Interviewer: The starting design is a nanobody against a DUF5615 family PIN-like protein from Hyphomicrobiales.

The target sequence is: MRFLVDAQLPTAVARWISSRGHDAVHVSDLHLQDASDSVIWDLALRESAVIVSKDQDFADRRSRVKMGPQVVWIRIRNSRKAALLARLAEIFTEVEESLLAGETIITAR

The nanobody, numbered sequentially along its chain, is: DVQLQASGGGSVQAGGSLRLSCVASQNISSFFTLGWYRQVPGSQRERVALIPSDHTYYAGSVEGRFTISRDNAKNSIYLQMNNLKPEDSAVYYCRAAGPRDYWGQGTQVTVSS

Backbone model:
């Protein structure tokens, strides 16, 4: 699967998702770290990529429309990078299954 | 691998124009974004213009003077540079970015006062 990781998450999240056999890119890899949510949204649609973000706004936008990119909303509390990755490792198999099942908004806690 | 060939650089006087071209060896529609960067010796490469999806982004110092565009059928991206200033002098690099990241070899732009 293809993933586009938003600026508020560490680049290590994109690297970790890629290590699981996906094509994950952080917005800073594209030098789009200062781009608006609309640009990130349109890019994810064009590239058939899942948005990964801590920002509720992508999930809210997805809930208001019938068509859009799938959104993984990261709700793991204020964690150091290593703790965030460890928590993702515990739950990401369920995230992958939900995405494959066609769920539009996946909340990762 | 994708090869990017940049061209169109040269020497012009301030106020002049140049058009840079970058031709890719493969389909450019499969990249998240395409763009132009520039580098002065001793400095890091800086973003000049990006074209993610159908959006365009410019560095503040070039906005209103430079225009990025692409032609997917020709696997090409372009940078039209108008009203050039001495501060625009640099080696210009094109980039195709996504899960894989490719850079052109660069083309020199020199703007004299």
């Amino acid at each position: 699967m293809r993933f586009l990781v938003d600026a508020q998450l560490p680049t290590a999240v994109a690297r970790w998702i890629s290590s699981r056999g996906h094509d994950a890119v952080h917005v800073s890899d594209l030098h789009l770290q200062d781009a608006s949510d609309s640009v990130i949204w349109d890019l994810a649609l064009r590239e058939s990529a899942v948005i990964v973000s801590k920002d509720q706004d992508f999930a809210d936008r997805r809930s208001r429309v019938k068509m859009g990119p799938q959104v993984v909303w990261i709700r793991i509390r204020n964690s150091r990078k290593a703790a965030l990755l460890a928590r993702l490792a515990e739950i990401f198999t369920e995230v992958e299954e939900s995405l494959l099942a066609g769920e539009t908004i996946i909340t990762a806690r | 691998d994708v090869q990017l060939q940049a061209s169109g650089g040269g020497s012009v006087q301030a106020g002049g124009s140049l058009r840079l071209s970058c031709v890719a060896s493969q389909n450019i529609s499969s990249f998240f974004t395409l763009g132009w960067y520039r580098q002065v010796p001793g400095s890091q490469r800086e973003r000049v213009a990006l074209i993610p999806s159908d959006h365009t982004y410019y560095a503040g110092s070039v906005e209103g003077r430079f225009t990025i565009s692409r032609d997917n059928a020709k696997n090409s991206i372009y940078l039209q540079m108008n009203n050039l200033k001495p501060e625009d002098s640099a080696v210009y690099y094109c980039r195709a970015a996504g899960p894989r990241d490719y850079w052109g070899q660069g083309t020199q732009v020199t703007v004299s006062s």

How does it sit?

Designer: Binder F32 in CDR1 lies among target R2, L4, L30, L43, E47 and A49. CDR2 covers target L32, V39 and D42, while CDR3 reaches strand residues D23 and V25. The binder's Y37, R47 and R95 hydrogen-bond to the target's loop residue H31. All structures and effects here are computed, not measured, with each effect reflecting how a prediction model rates the interface.

Interviewer: What does R95H do in CDR3?

Designer: The arginine hydrogen-bonds to target H31 and the backbone of D29. Predicted binding is much weaker with histidine, and the nanobody cannot be placed reliably. The shorter side chain probably cannot reach both partners.

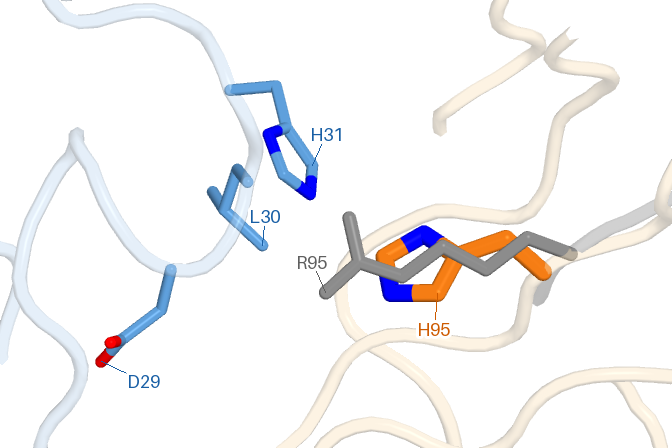
R95H near target D29, L30 and H31, with old side chains gray, new ones orange and target residues blue in all close-ups. These views use one predicted model apiece and draw its polar contacts as dashes; a bond that most other predictions lack is treated as absent in the text.

Interviewer: And T33G in CDR1?

Designer: The threonine rests against target L30. Glycine is predicted to diminish binding and leaves the pose uncertain. It may both uncover that leucine and loosen the loop.

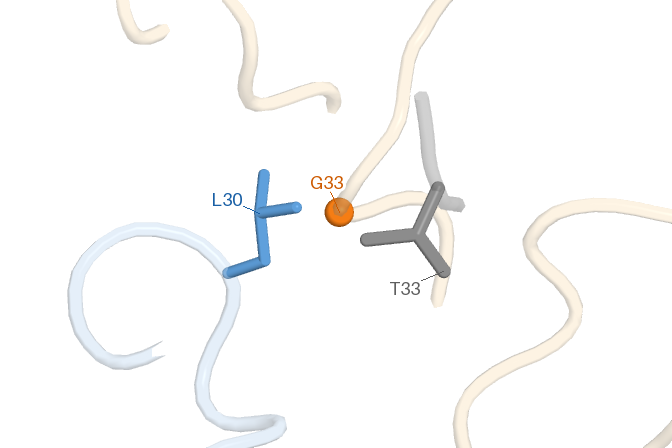
T33G overlaid on the earlier pose, beside target L30.

Interviewer: What about S53H+G98F?

Designer: Binder S53 in CDR2 grazes target D42, L43 and R46, and G98 in CDR3 grazes target V25 and L30. The modelled interface deteriorates sharply, with no dependable pose. Either ring could be too bulky, but their effects cannot be separated.

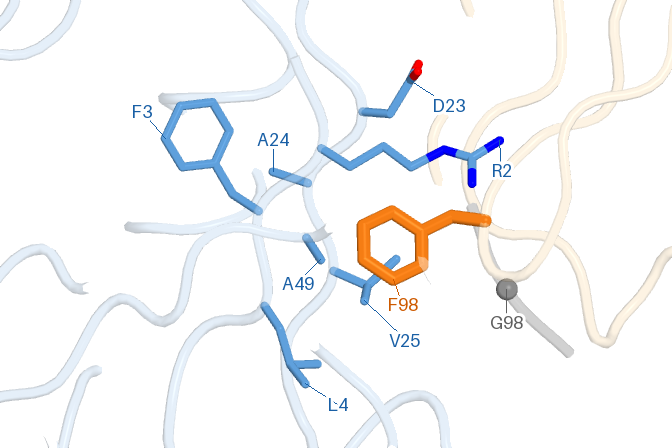
G98F with target residues including R2, L4, D23 and V25.

Interviewer: How does F32W+D54V fare?

Designer: Binder F32 occupies the patch around target L4 and L30, while D54 in CDR2 has no lasting contact. This is a far better predicted binder and becomes the current lead. Tryptophan adds target F3 and V25, though it loses L43, and valine just brushes target D42. The larger ring may fill the patch better, and removing a negative charge near D42 may help, but neither change is isolated.

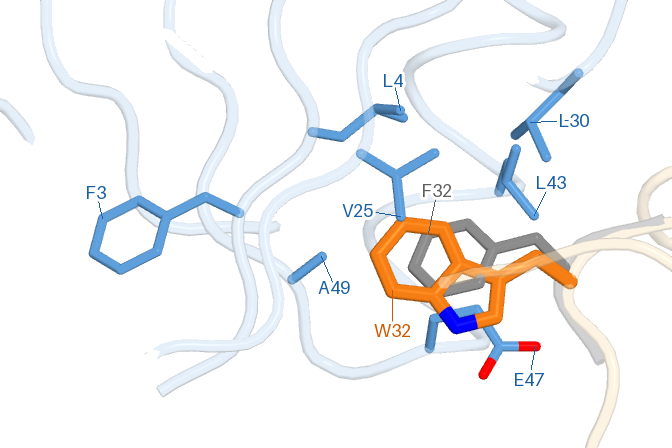
F32W among target F3, L4, V25, L30, L43, E47 and A49.

Interviewer: What happens with G98S on that lead?

Designer: The glycine lightly touches target V25 and L30. Serine is predicted to be very damaging, and no trustworthy pose emerges. Perhaps there is no room for a side chain, or the loop needs a backbone shape that favors glycine.

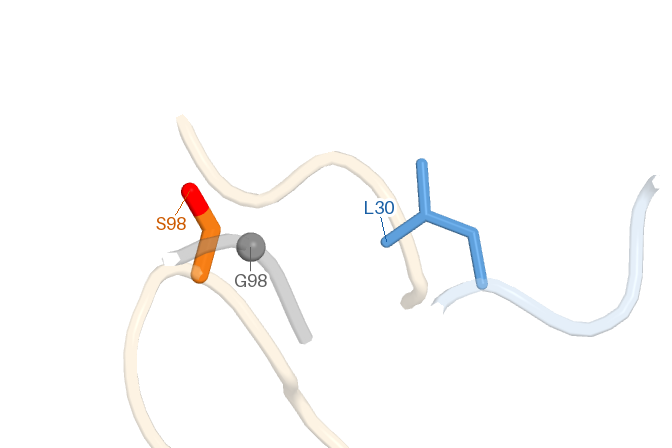
G98S overlaid on the earlier pose, beside target L30.

Interviewer: And Y57S+R95N?

Designer: Binder Y57 in CDR2 now hydrogen-bonds to target D34 and leans on A35, while R95 holds target D29 and H31. The pair is predicted to diminish binding greatly. Serine makes no steady contact, asparagine only skims target H31, and binder Y37 loses its hydrogen bond to that histidine. As with R95H, lost reach is plausible, though the serine may contribute.

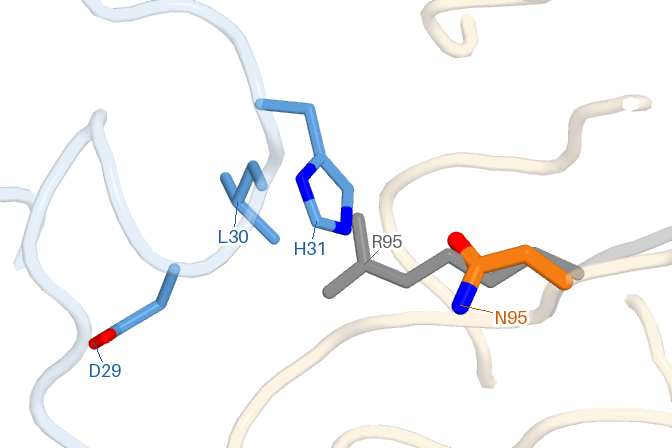
R95N near target D29, L30 and H31.

Interviewer: What does P52V do in CDR2?

Designer: The proline sits against target L32. With valine the modelled interface improves, making this the current lead. Valine keeps L32 and adds target V39 and L43, and binder W32 also reaches L43. Fuller hydrophobic packing seems to outweigh the loss of a salt bridge and a hydrogen bond to target D34.

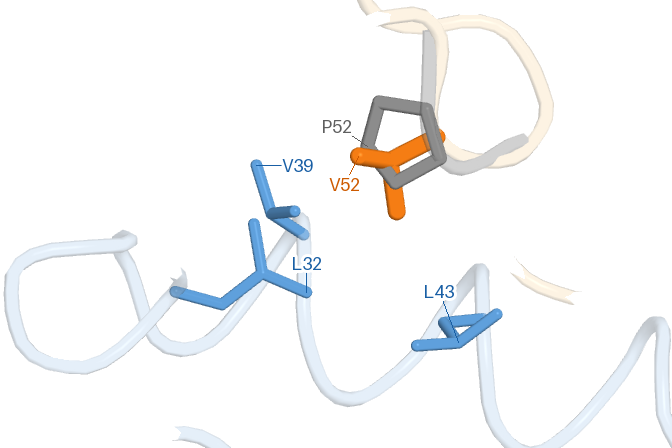
P52V with target L32, V39 and L43.

Interviewer: How about L50S, nearby?

Designer: The leucine has only slight contact with target L30, H31 and L32. Serine gives a much poorer predicted binder. It has no stable target contact, and binder V52 loses target V39, so leucine may be supporting its neighbors.

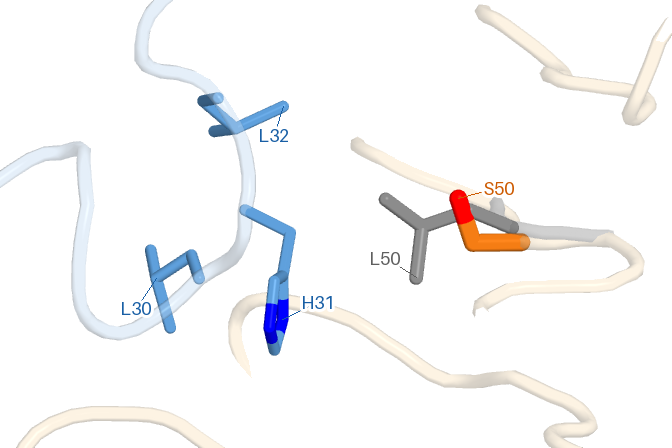
L50S near target L30, H31 and L32.

Interviewer: And P99I in CDR3?

Designer: The proline lies against target D23 and V25. Predicted binding is weaker. Isoleucine keeps D23 but loses V25, although binder W32 gains a backbone hydrogen bond to target R46. Proline's rigid ring may hold the loop against the strand.

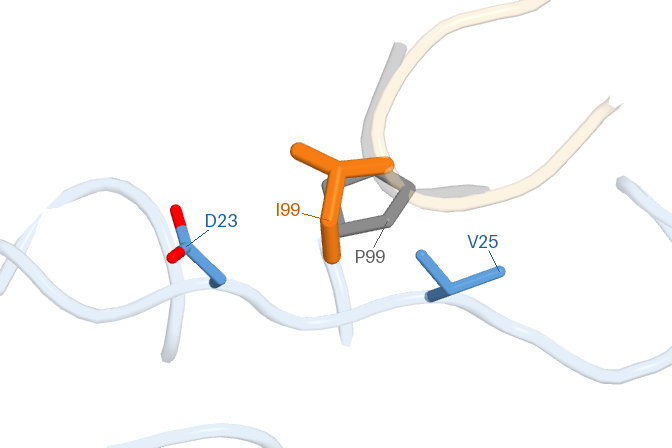
P99I beside target D23 and V25.

Interviewer: What comes of S53W+G98A?

Designer: Binder S53 now nestles against target D42, and G98 remains close to target V25 and L30. The design is a far poorer predicted binder, without a credible pose. Tryptophan could crowd the helix, but alanine alone might be enough, given the result for G98S.

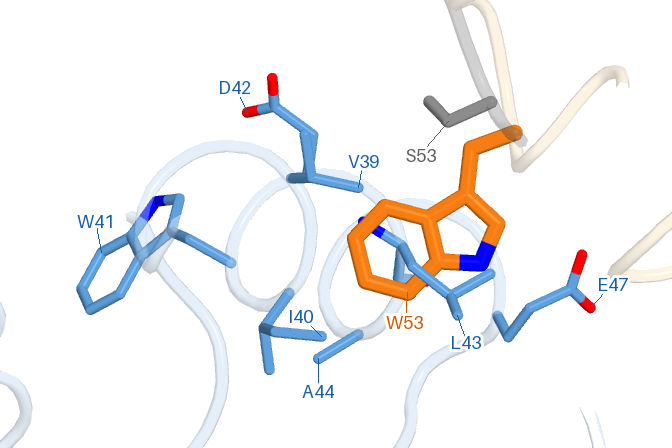
S53W overlaid on the earlier pose, near target V39, D42, L43 and E47.

Interviewer: What about V52D+Y57F?

Designer: Binder V52 contacts target L32, V39 and L43, and Y57 now rests on V39. The modelled interface deteriorates badly. Neither new residue holds a contact, and binder F31 loses its backbone hydrogen bond to target R46. A charge facing hydrophobic side chains is a likely cost, though phenylalanine's share is unknown.

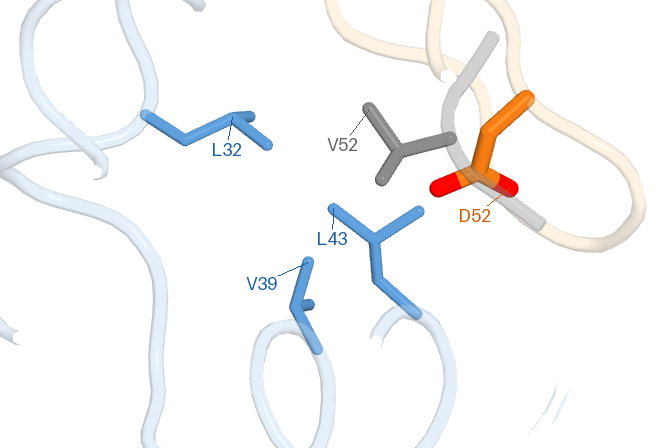
V52D near target L32, V39 and L43.

Interviewer: And H55N in CDR2?

Designer: The histidine lies against target V39 and D42 and hydrogen-bonds to D42. Asparagine is predicted to be highly damaging. It engages neither residue steadily, and binder F31, W32 and V52 each lose a contact. A ring that both packs and donates a hydrogen bond seems to suit this helix.

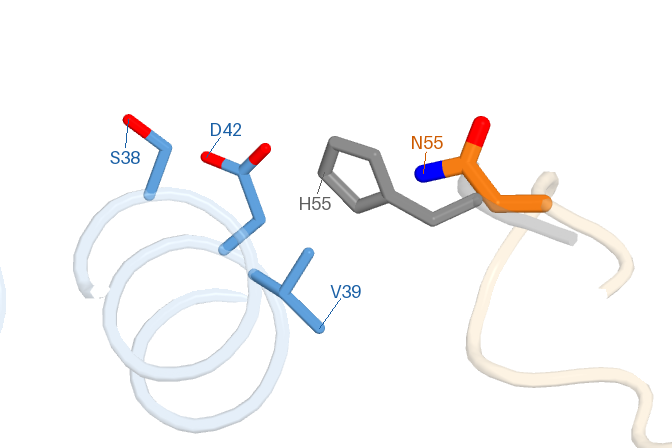
H55N near target S38, V39 and D42.

Interviewer: How does S30P+Y57F fare?

Designer: Binder S30 in CDR1 brushes target E47, and Y57 contacts target V39. Predicted binding is far weaker, and the placement is unresolved. Proline might distort CDR1, but Y57F appears in both this design and the one with V52D, so it could also be responsible.

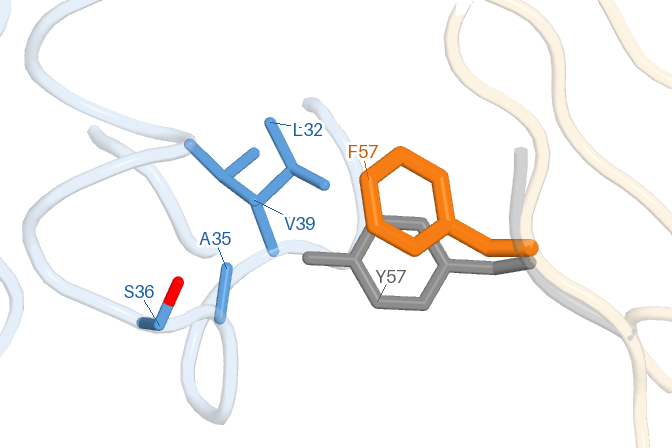
Y57F overlaid on the earlier pose, near target L32, A35, S36 and V39.

Interviewer: What about Y57Q+G98S?

Designer: The tyrosine leans on target V39, and the glycine skims target V25 and L30. Together the changes are predicted to diminish binding severely, with no reliable pose. G98S had that effect by itself on an earlier lead, so this says little about glutamine.

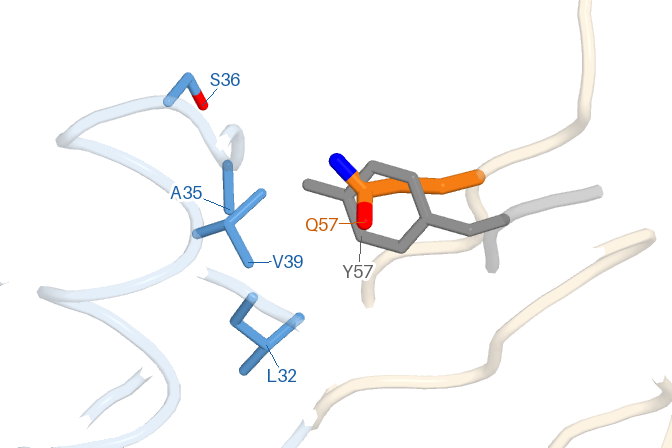
Y57Q near target L32, A35, S36 and V39.

Interviewer: And Y57Q alone?

Designer: It replaces the same tyrosine against target V39, and is predicted to boost binding, so this becomes the current lead. Glutamine lightly touches target H31, L32, A35 and V39, while binder S53 gains a hydrogen bond to the backbone of target D42. CDR2 may settle better, though such light contacts don't fully explain the gain. The result also points to G98S as the problem in the pair.

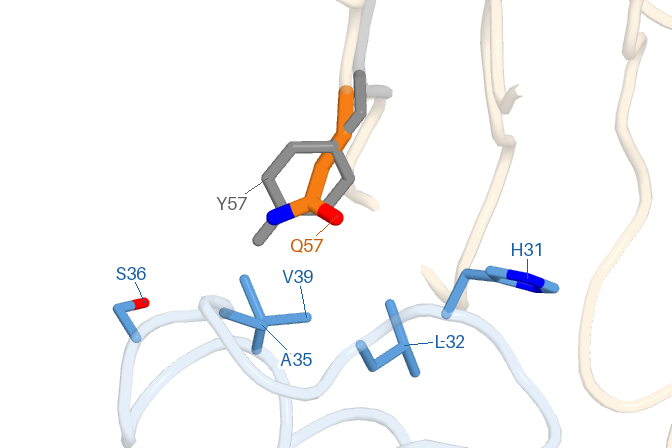
Y57Q with target H31, L32, A35, S36 and V39.

Interviewer: What does A97I do in CDR3?

Designer: The alanine only just reaches target L30. Isoleucine makes a much poorer predicted binder that the model cannot position with confidence. A larger, branched side chain may crowd the target's loop or disturb CDR3.

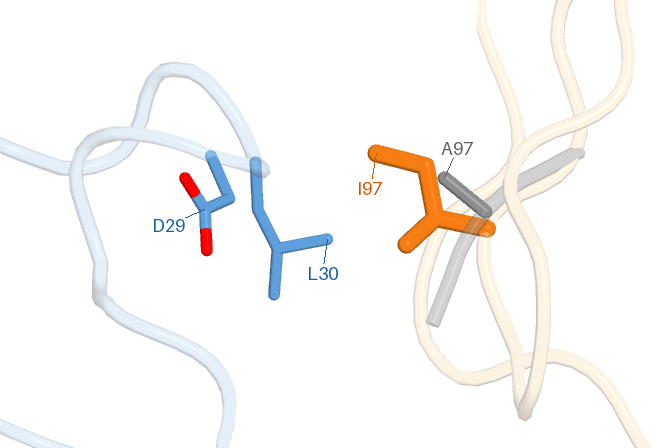
A97I overlaid on the earlier pose, beside target D29 and L30.

Interviewer: How about H55Y+P99S?

Designer: Binder H55 contacts target V39 and hydrogen-bonds to D42, while P99 covers target D23 and V25. The modelled interface deteriorates. Tyrosine keeps V39 and the bond to D42, and serine hydrogen-bonds to D23 but loses V25. The binder's framework residues Y37 and R47 lose their hydrogen bonds to target H31, suggesting a costly shift that either change could cause.

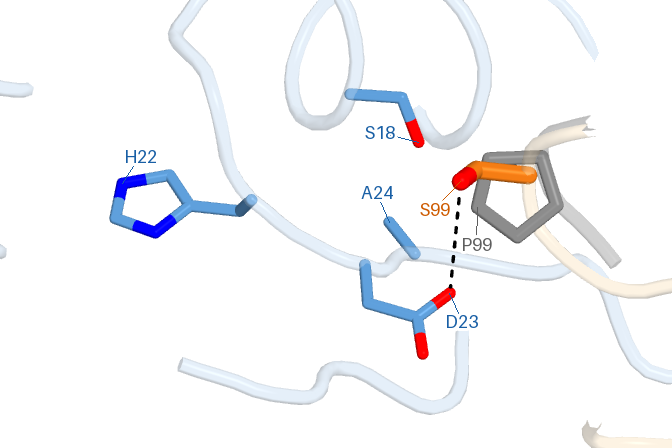
P99S near target S18, H22, D23 and A24, with the old binder overlaid on the new pose.

Interviewer: And H55Y+A97I?

Designer: The histidine again holds target V39 and D42, and the alanine grazes target L30. Predicted binding is much weaker, with no convincing pose. A97I alone does the same, so tyrosine's own effect stays unclear.

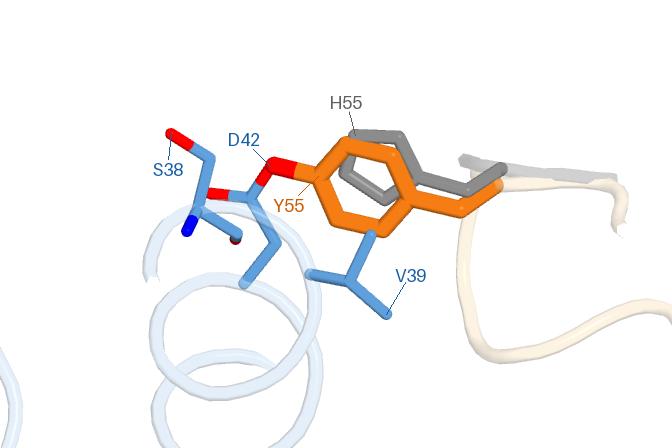
H55Y overlaid on the earlier pose, near target S38, V39 and D42.

Interviewer: Which design is best overall?

Designer: The one carrying F32W+P52V+D54V+Y57Q, a far better predicted binder than the start, with a confidently modelled interface.

Its sequence is: DVQLQASGGGSVQAGGSLRLSCVASQNISSFWTLGWYRQVPGSQRERVALIVSVHTQYAGSVEGRFTISRDNAKNSIYLQMNNLKPEDSAVYYCRAAGPRDYWGQGTQVTVSS

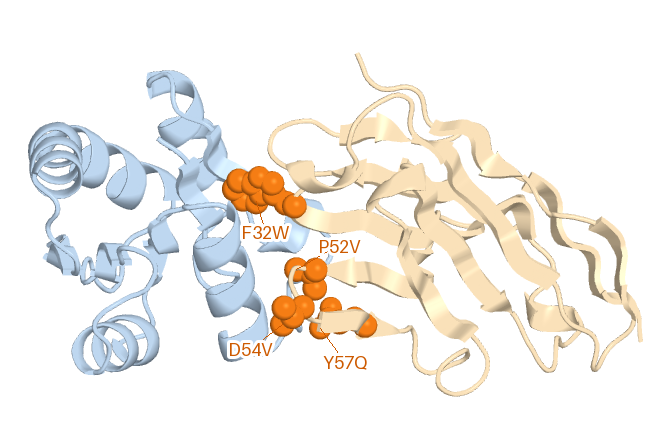
The final complex, with the target pale blue, the binder pale orange and side chains that differ from the start as orange spheres.

Interviewer: So what does this target want from a binder?

Designer: The predictions favor hydrophobic packing bordered by hydrogen bonds. They favor a large aromatic at binder position 32, against target L4, V25, L30 and L43, and valine at 52, against target L32, V39 and L43. The tryptophan's gain comes together with V54, so the credit is shared. Binder H55 and S53 suit target D42, while binder R95, Y37 and R47 supply hydrogen bonds around target H31. Glutamine is preferred to tyrosine at binder position 57, and the binder's T33, L50 and P99 are worth keeping.

The predictions argue against enlarging binder A97 or G98, or shortening R95 or H55. Bulk at binder position 53 and a negative charge at 52 also look unfavorable, though both appear only alongside other changes.